# Maturing a Nanobody in Silico, One Candidate at a Time

The target is a DNA-binding phage zinc finger domain-containing protein from Nocardiaceae, possibly one domain of it.

Target sequence: MQNLQDVMDHDSALTVSCRDCGAAEGDPCTAPDRNGIRHPLTRFPAHPKRIKRAARIARLQAFDAERAAARAEAGQ

Starting nanobody, numbered, like the target, straight through from its first residue: QVQLVESGGGLVQAGDSLRLSCAASGRTISNDAMGWFRQALGKEREFVAVIFSSGDRTYYTDSVKGRFTISRDNAKNTVYLQMNSLKPEDTAVYYCARLERLLPGSTPVPDYKFYWGQGTQVTVSS

Nothing here was measured in a laboratory: the structures were computed, and each change was judged by how a structure prediction model scored the interface.

## 1. R57->T and L103->R

The first reference was the starting nanobody. Its R57, in CDR2, formed a salt bridge with target D11 and packed against L14. Its L103, in CDR3, rested on the small helix residue A58. This candidate replaced both.

It underperformed the reference in silico, and neither new side chain could be placed with confidence. Threonine carries no charge, so it could not have kept the salt bridge with D11, which may be part of the reason. The two changes came together, so their effects cannot be separated. The reference stayed as it was.

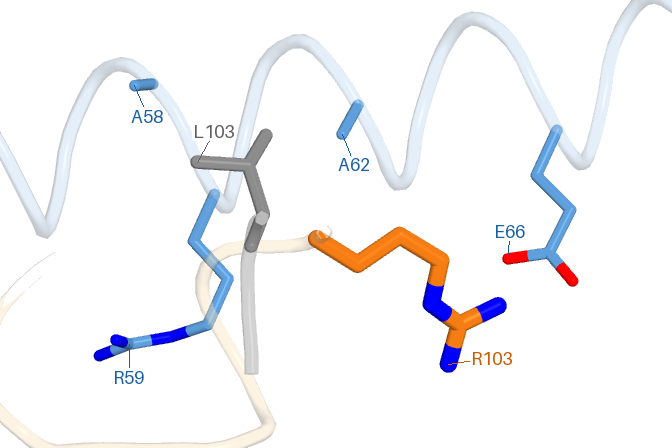
Close-up of L103->R laid onto the earlier design's pose, with the old side chain in gray, the new one in orange and target residues A58, R59, A62 and E66 in blue. Dashes in these pictures mark polar contacts in a single prediction; some don't hold up in repeat predictions, and the text doesn't count them.

## 2. F52->V

F52, in CDR2, lay against V7, M8 and D11 on a target helix. The candidate swapped this large aromatic ring for a smaller, branched side chain.

V52 scored below the reference, and its position was not predicted confidently. Valine is still hydrophobic, so the likelier problem was size: it has less surface to cover three neighbors. F52 was kept.

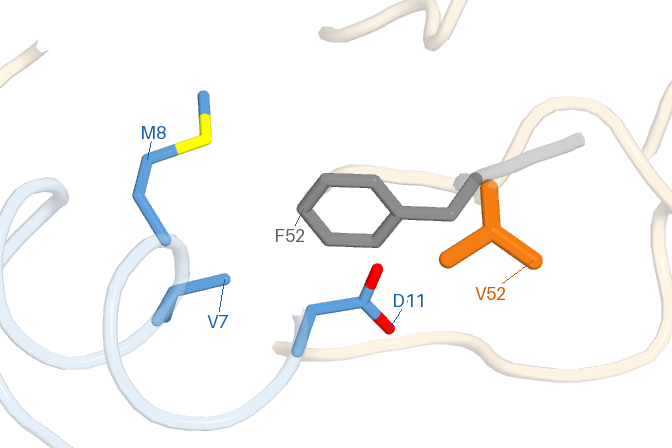
Close-up of F52->V laid onto the earlier design's pose, with target residues V7, M8 and D11.

## 3. Y59->F and P108->V

Y59, in CDR2, packed on M1, V7, H10 and D11 and also hydrogen-bonded to H10 and D11. P108, in CDR3, had no steady contact with the target. Both were changed at once.

In silico, the pair underperformed. No reliable placement emerged for F59 or V108. Phenylalanine keeps the ring but lacks the hydroxyl, so it could not replace the tyrosine side chain's hydrogen bonds; that is a plausible cause, though V108 may have contributed. Neither change was carried forward.

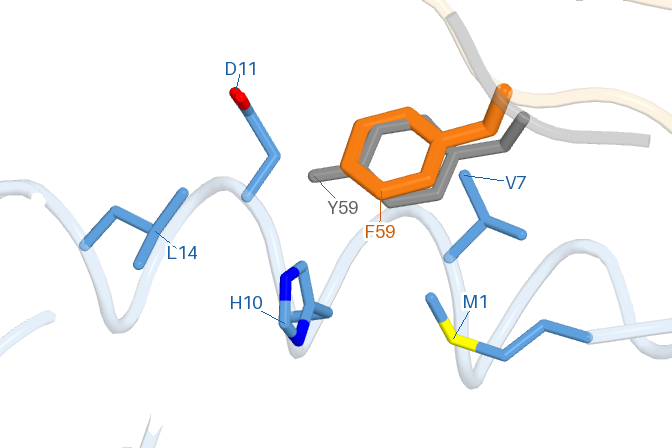
Close-up of Y59->F, with target residues M1, V7, H10, D11 and L14.

## 4. Y112->F

Y112, in CDR3, packed on M8. This candidate made the same kind of edit, tyrosine to phenylalanine, at a position where the tyrosine had no hydrogen bond to the target.

The score was level with the reference. F112 still packed on M8, which suggests that the aromatic ring mattered here more than the hydroxyl. With nothing gained, the reference kept Y112.

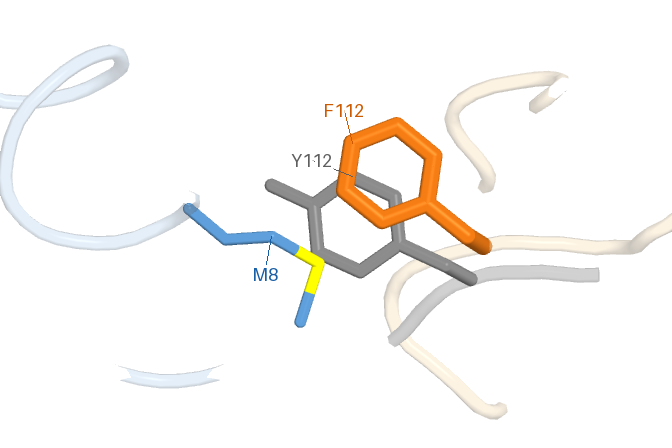
Close-up of Y112->F, with target residue M8.

## 5. R57->I and L103->F

The two positions from the first candidate were changed again. R57 still had its salt bridge with D11 and its packing on L14, and L103 still sat on A58. This time both replacements were hydrophobic.

This candidate, too, scored below the reference, with no dependable position for either new residue. Isoleucine, like threonine, cannot pair with the charge on D11, so the result fits a need for arginine at 57. It does not prove one, because position 103 changed both times. The reference was unchanged.

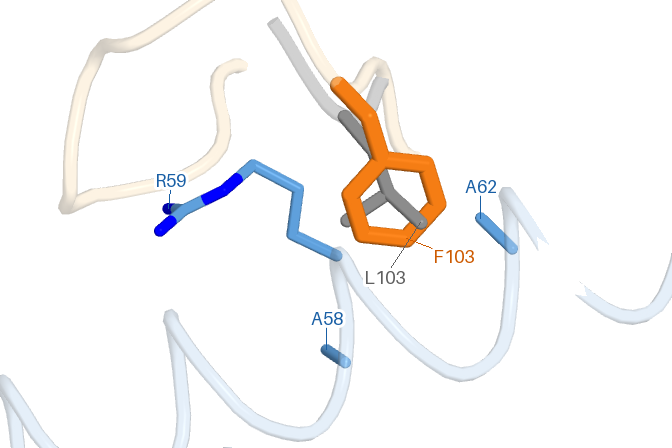
Close-up of L103->F, with target residues A58, R59 and A62.

## 6. A33->I and S53->A

Neither A33, in CDR1, nor S53, in CDR2, had a steady contact with the target. The candidate enlarged the first side chain and removed the hydroxyl from the second.

It outperformed the reference in silico by a wide margin. I33 made only a light contact with M8, and A53 made none. Elsewhere, the R101 side chain packed on M8 and hydrogen-bonded to its backbone, while P104 packed on A55. A larger hydrophobic side chain near M8 may have helped, but the contribution of each change is unknown. Both were carried forward, making this candidate the new reference.

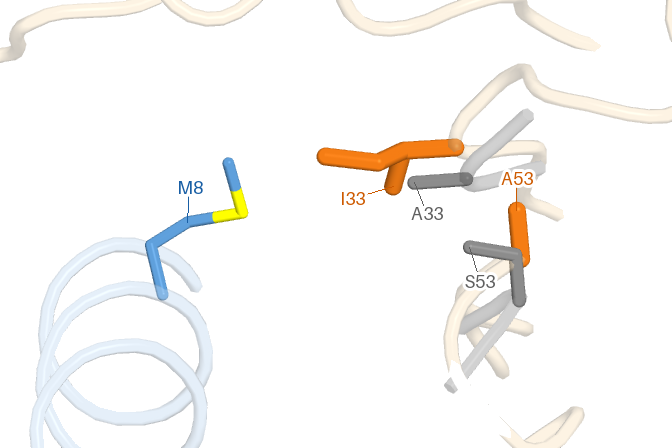
Close-up of A33->I and S53->A, with target residue M8.

## 7. P110->K

P110, in CDR3, only grazed Q5. Here it became lysine, which is long, flexible and positively charged.

The candidate scored above the reference. K110 itself had no steady contact with the target. F47 now packed on N3, and Y60 and D62 formed backbone-to-backbone hydrogen bonds with M1, while the R101 contacts with M8 and the P104 contact with A55 disappeared. These shifts do not explain how lysine produced the gain. P110->K joined A33->I and S53->A in the reference.

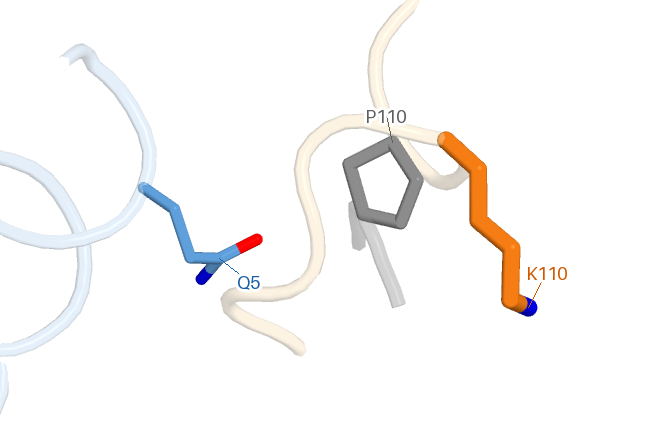
Close-up of P110->K, with target residue Q5.

## 8. L99->V and Y112->K

In CDR3, L99 packed on L4 and M8, and Y112 packed on M8. The candidate shortened the first side chain and put a charged one in place of the second.

It fell far below the reference. V99 kept M8 but lost L4, and K112 held no steady contact. The Y59 hydrogen bond to H10 and the backbone bonds from Y60 and D62 to M1 were also lost. A charged lysine is a poor substitute for an aromatic ring against methionine, though the smaller V99 may share the blame. Both changes were dropped.

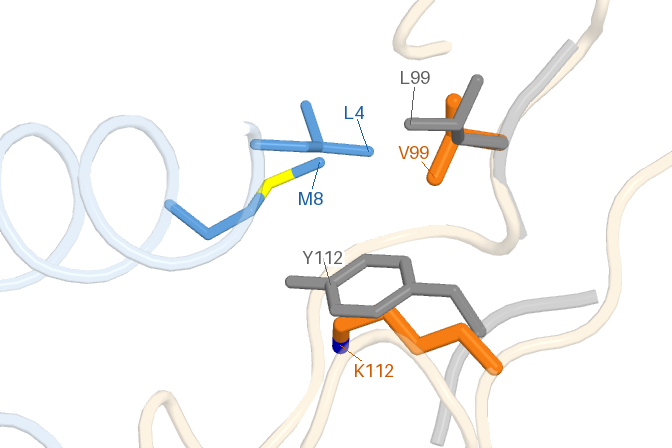
Close-up of L99->V and Y112->K, with target residues L4 and M8.

## 9. G105->A and T107->S

G105, in CDR3, lightly touched A55 and A58. Nearby T107 made a backbone hydrogen bond to Q5, packed on M8 and D9, and hydrogen-bonded to D9 through its side chain. Both changes were small: one methyl group added, one removed.

Even so, the pair underperformed in silico. A105 packed on A58, and S107 kept every contact T107 had made. The contacts therefore offer no explanation for the drop. The reference kept G105 and T107.

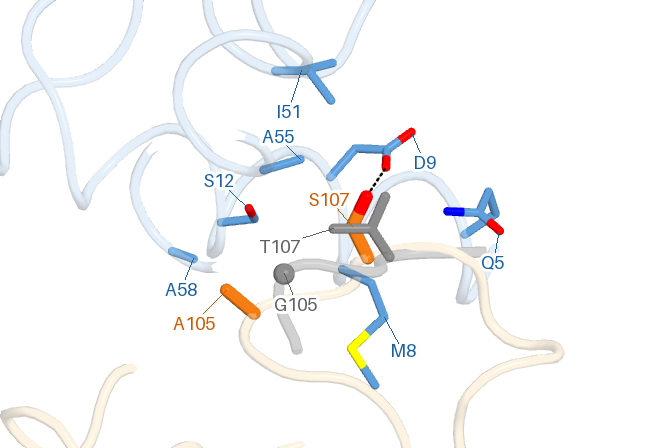
Close-up of G105->A and T107->S, with target residues Q5, M8, D9, S12, I51, A55 and A58.

## 10. F52->Y and P104->M

F52 still packed on V7, M8 and D11, while P104, in CDR3, now packed on A62. The candidate added a hydroxyl to the first ring and replaced the proline with a longer, flexible side chain.

A large drop followed. Y52 kept only D11, and M104 had no steady contact. Y59 lost its packing on M1 and its hydrogen bond to H10, and the Y60 backbone bond to M1 was gone. The added polarity may have suited V7 and M8 poorly, but P104->M could also be responsible. Neither was adopted.

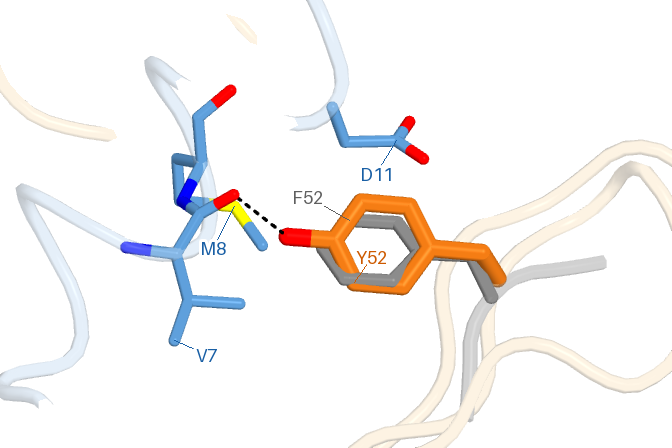
Close-up of F52->Y, with target residues V7, M8 and D11.

## 11. F52->Y and P104->D

F52->Y returned, this time with an acidic residue in place of P104, which packed on A62.

The result again lay far below the reference, and neither Y52 nor D104 was placed with confidence. A charged aspartate has little to offer a nonpolar alanine, which may have added to any cost of Y52. The reference stood.

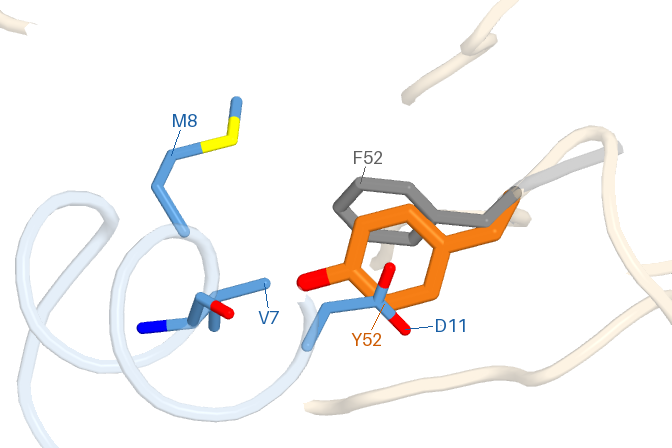
Close-up of F52->Y laid onto the earlier design's pose, with target residues V7, M8 and D11.

## 12. P108->N

P108 now lightly touched Q5. This candidate tested a polar side chain there, with no other change.

Its score was about equal to the reference's. N108 touched Q5 just as lightly. Around it, D62 gained a hydrogen bond to Q2 and T107 packed on S12, but Y59 lost its bond to H10, Y60 its backbone bond to M1, and L99 its packing on M8. A residue with so little contact probably had little to lose. P108 stayed.

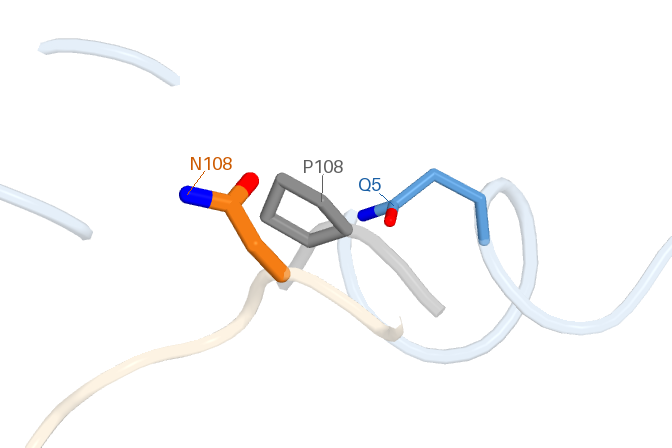
Close-up of P108->N, with target residue Q5.

## 13. S54->K

S54, in CDR2, had no steady contact with the target. Lysine gave it length and a positive charge.

Scores for candidate and reference were practically the same. K54 just reached E25. Their opposite charges are compatible, but so slight a contact probably added little. The change was not carried forward.

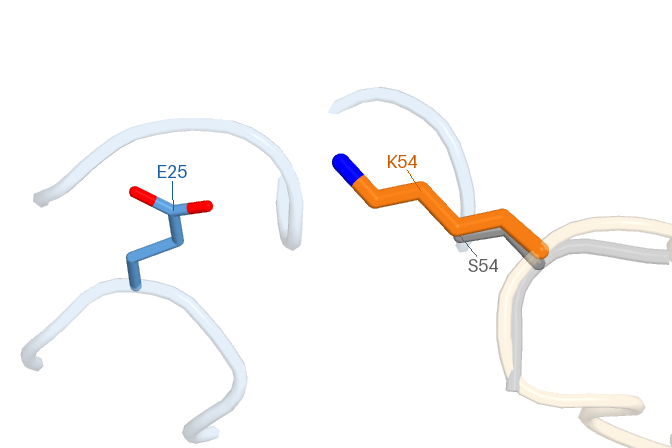
Close-up of S54->K, with target residue E25.

## 14. T107->Y

T107 still had its backbone hydrogen bond to Q5, its packing on M8 and D9, and its side-chain hydrogen bond to D9. The candidate put a bulky aromatic residue in its place.

Y107 scored below the reference. It packed on S12 and A58 instead, giving up all of threonine's contacts. D62 gained packing and a hydrogen bond with Q2, but Y59 lost its bond to H10, Y60 its backbone bond to M1, and L99 its packing on L4. Tyrosine was probably too large to fit where threonine had been. T107 remained.

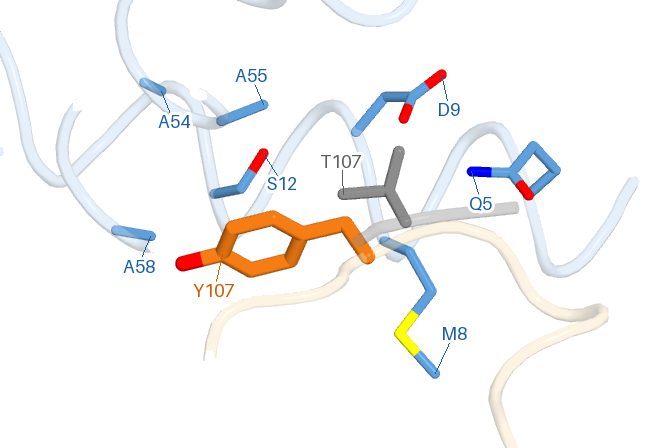
Close-up of T107->Y, with target residues Q5, M8, D9, S12, A54, A55 and A58.

## 15. F52->Y and G105->L

F52 packed on V7, M8 and D11, and G105 grazed A55 and A58. The candidate combined tyrosine at 52 with a large hydrophobic residue at 105.

It underperformed in silico. L105 did pack on A58 and A62, but Y52 kept only D11. The Y59 bond to H10, the Y60 backbone bond to M1 and the L99 packing on M8 were lost. The new leucine contacts evidently did not make up for the rest, though the two changes cannot be judged separately. Both were discarded.

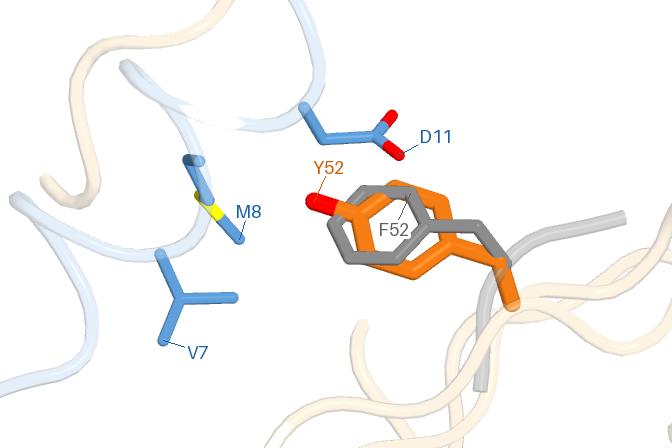
Close-up of F52->Y, with target residues V7, M8 and D11.

## 16. F52->S and V109->L

F52 again faced V7, M8 and D11. V109, in CDR3, packed on L4 and Q5 and made a backbone hydrogen bond to Q5. Serine replaced the first and leucine the second.

The candidate scored far below the reference. S52 barely reached D11. L109 packed on L4 and M8 but lost Q5, including the backbone bond. F47 no longer packed on N3, and the Y59 bond to H10 and the Y60 backbone bond to M1 also vanished. Serine is small and polar, a likely poor match for V7 and M8, but V109->L may have contributed. The reference did not change.

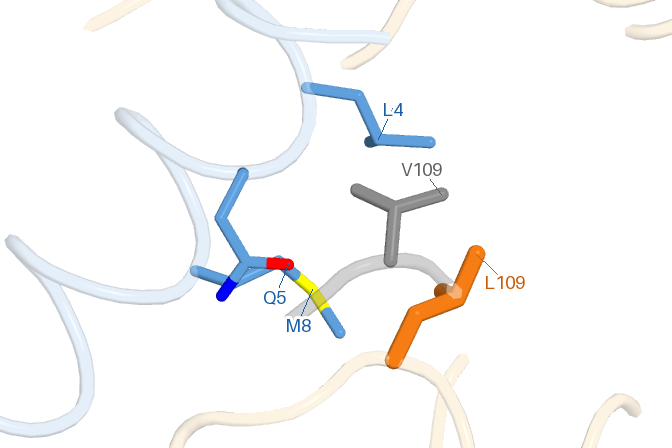
Close-up of V109->L, with target residues L4, Q5 and M8.

## The best design

The best design overall was the seventh candidate, which carried A33->I, S53->A and P110->K. It scored far above the starting nanobody, and its predicted interface was moderately confident.

Final sequence: QVQLVESGGGLVQAGDSLRLSCAASGRTISNDIMGWFRQALGKEREFVAVIFASGDRTYYTDSVKGRFTISRDNAKNTVYLQMNSLKPEDTAVYYCARLERLLPGSTPVKDYKFYWGQGTQVTVSS

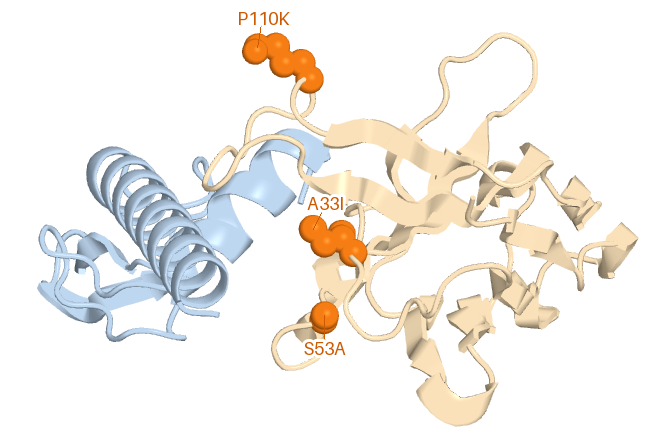
The whole final complex, with the target in pale blue, the binder in pale orange and the side chains that differ from the start as orange spheres.

## What this target wants from a binder

The predictions favor a hydrophobic, largely aromatic surface against the target's L4, V7 and M8. Position 52 is the clearest case: phenylalanine was favored, valine alone scored lower, and every candidate with tyrosine or serine there also fell, though always alongside another change. Position 112 wants an aromatic ring, with or without a hydroxyl, and lysine looks unwise. Leucine at 99 spans L4 and M8. F37, F47 and F114 pack in the same region but were never varied.

Around that surface, polar partners matter. Arginine at 57 suits the acidic D11, and tyrosine at 59 combines packing with hydrogen bonds, although both were tested only in pairs. Threonine at 107 is better supported, since tyrosine alone scored lower there. Valine at 109, glycine at 105 and proline at 104 are best left alone, with the same caution about paired changes.

Positions 54 and 108 tolerated the single changes tried. Lysine at 110 helped for reasons the contacts do not show, and isoleucine at 33 with alanine at 53 helped as a pair. What to avoid, then, is shrinking or adding polarity at 52, removing the charge at 57, and assuming that a bulkier side chain with new contacts must score higher.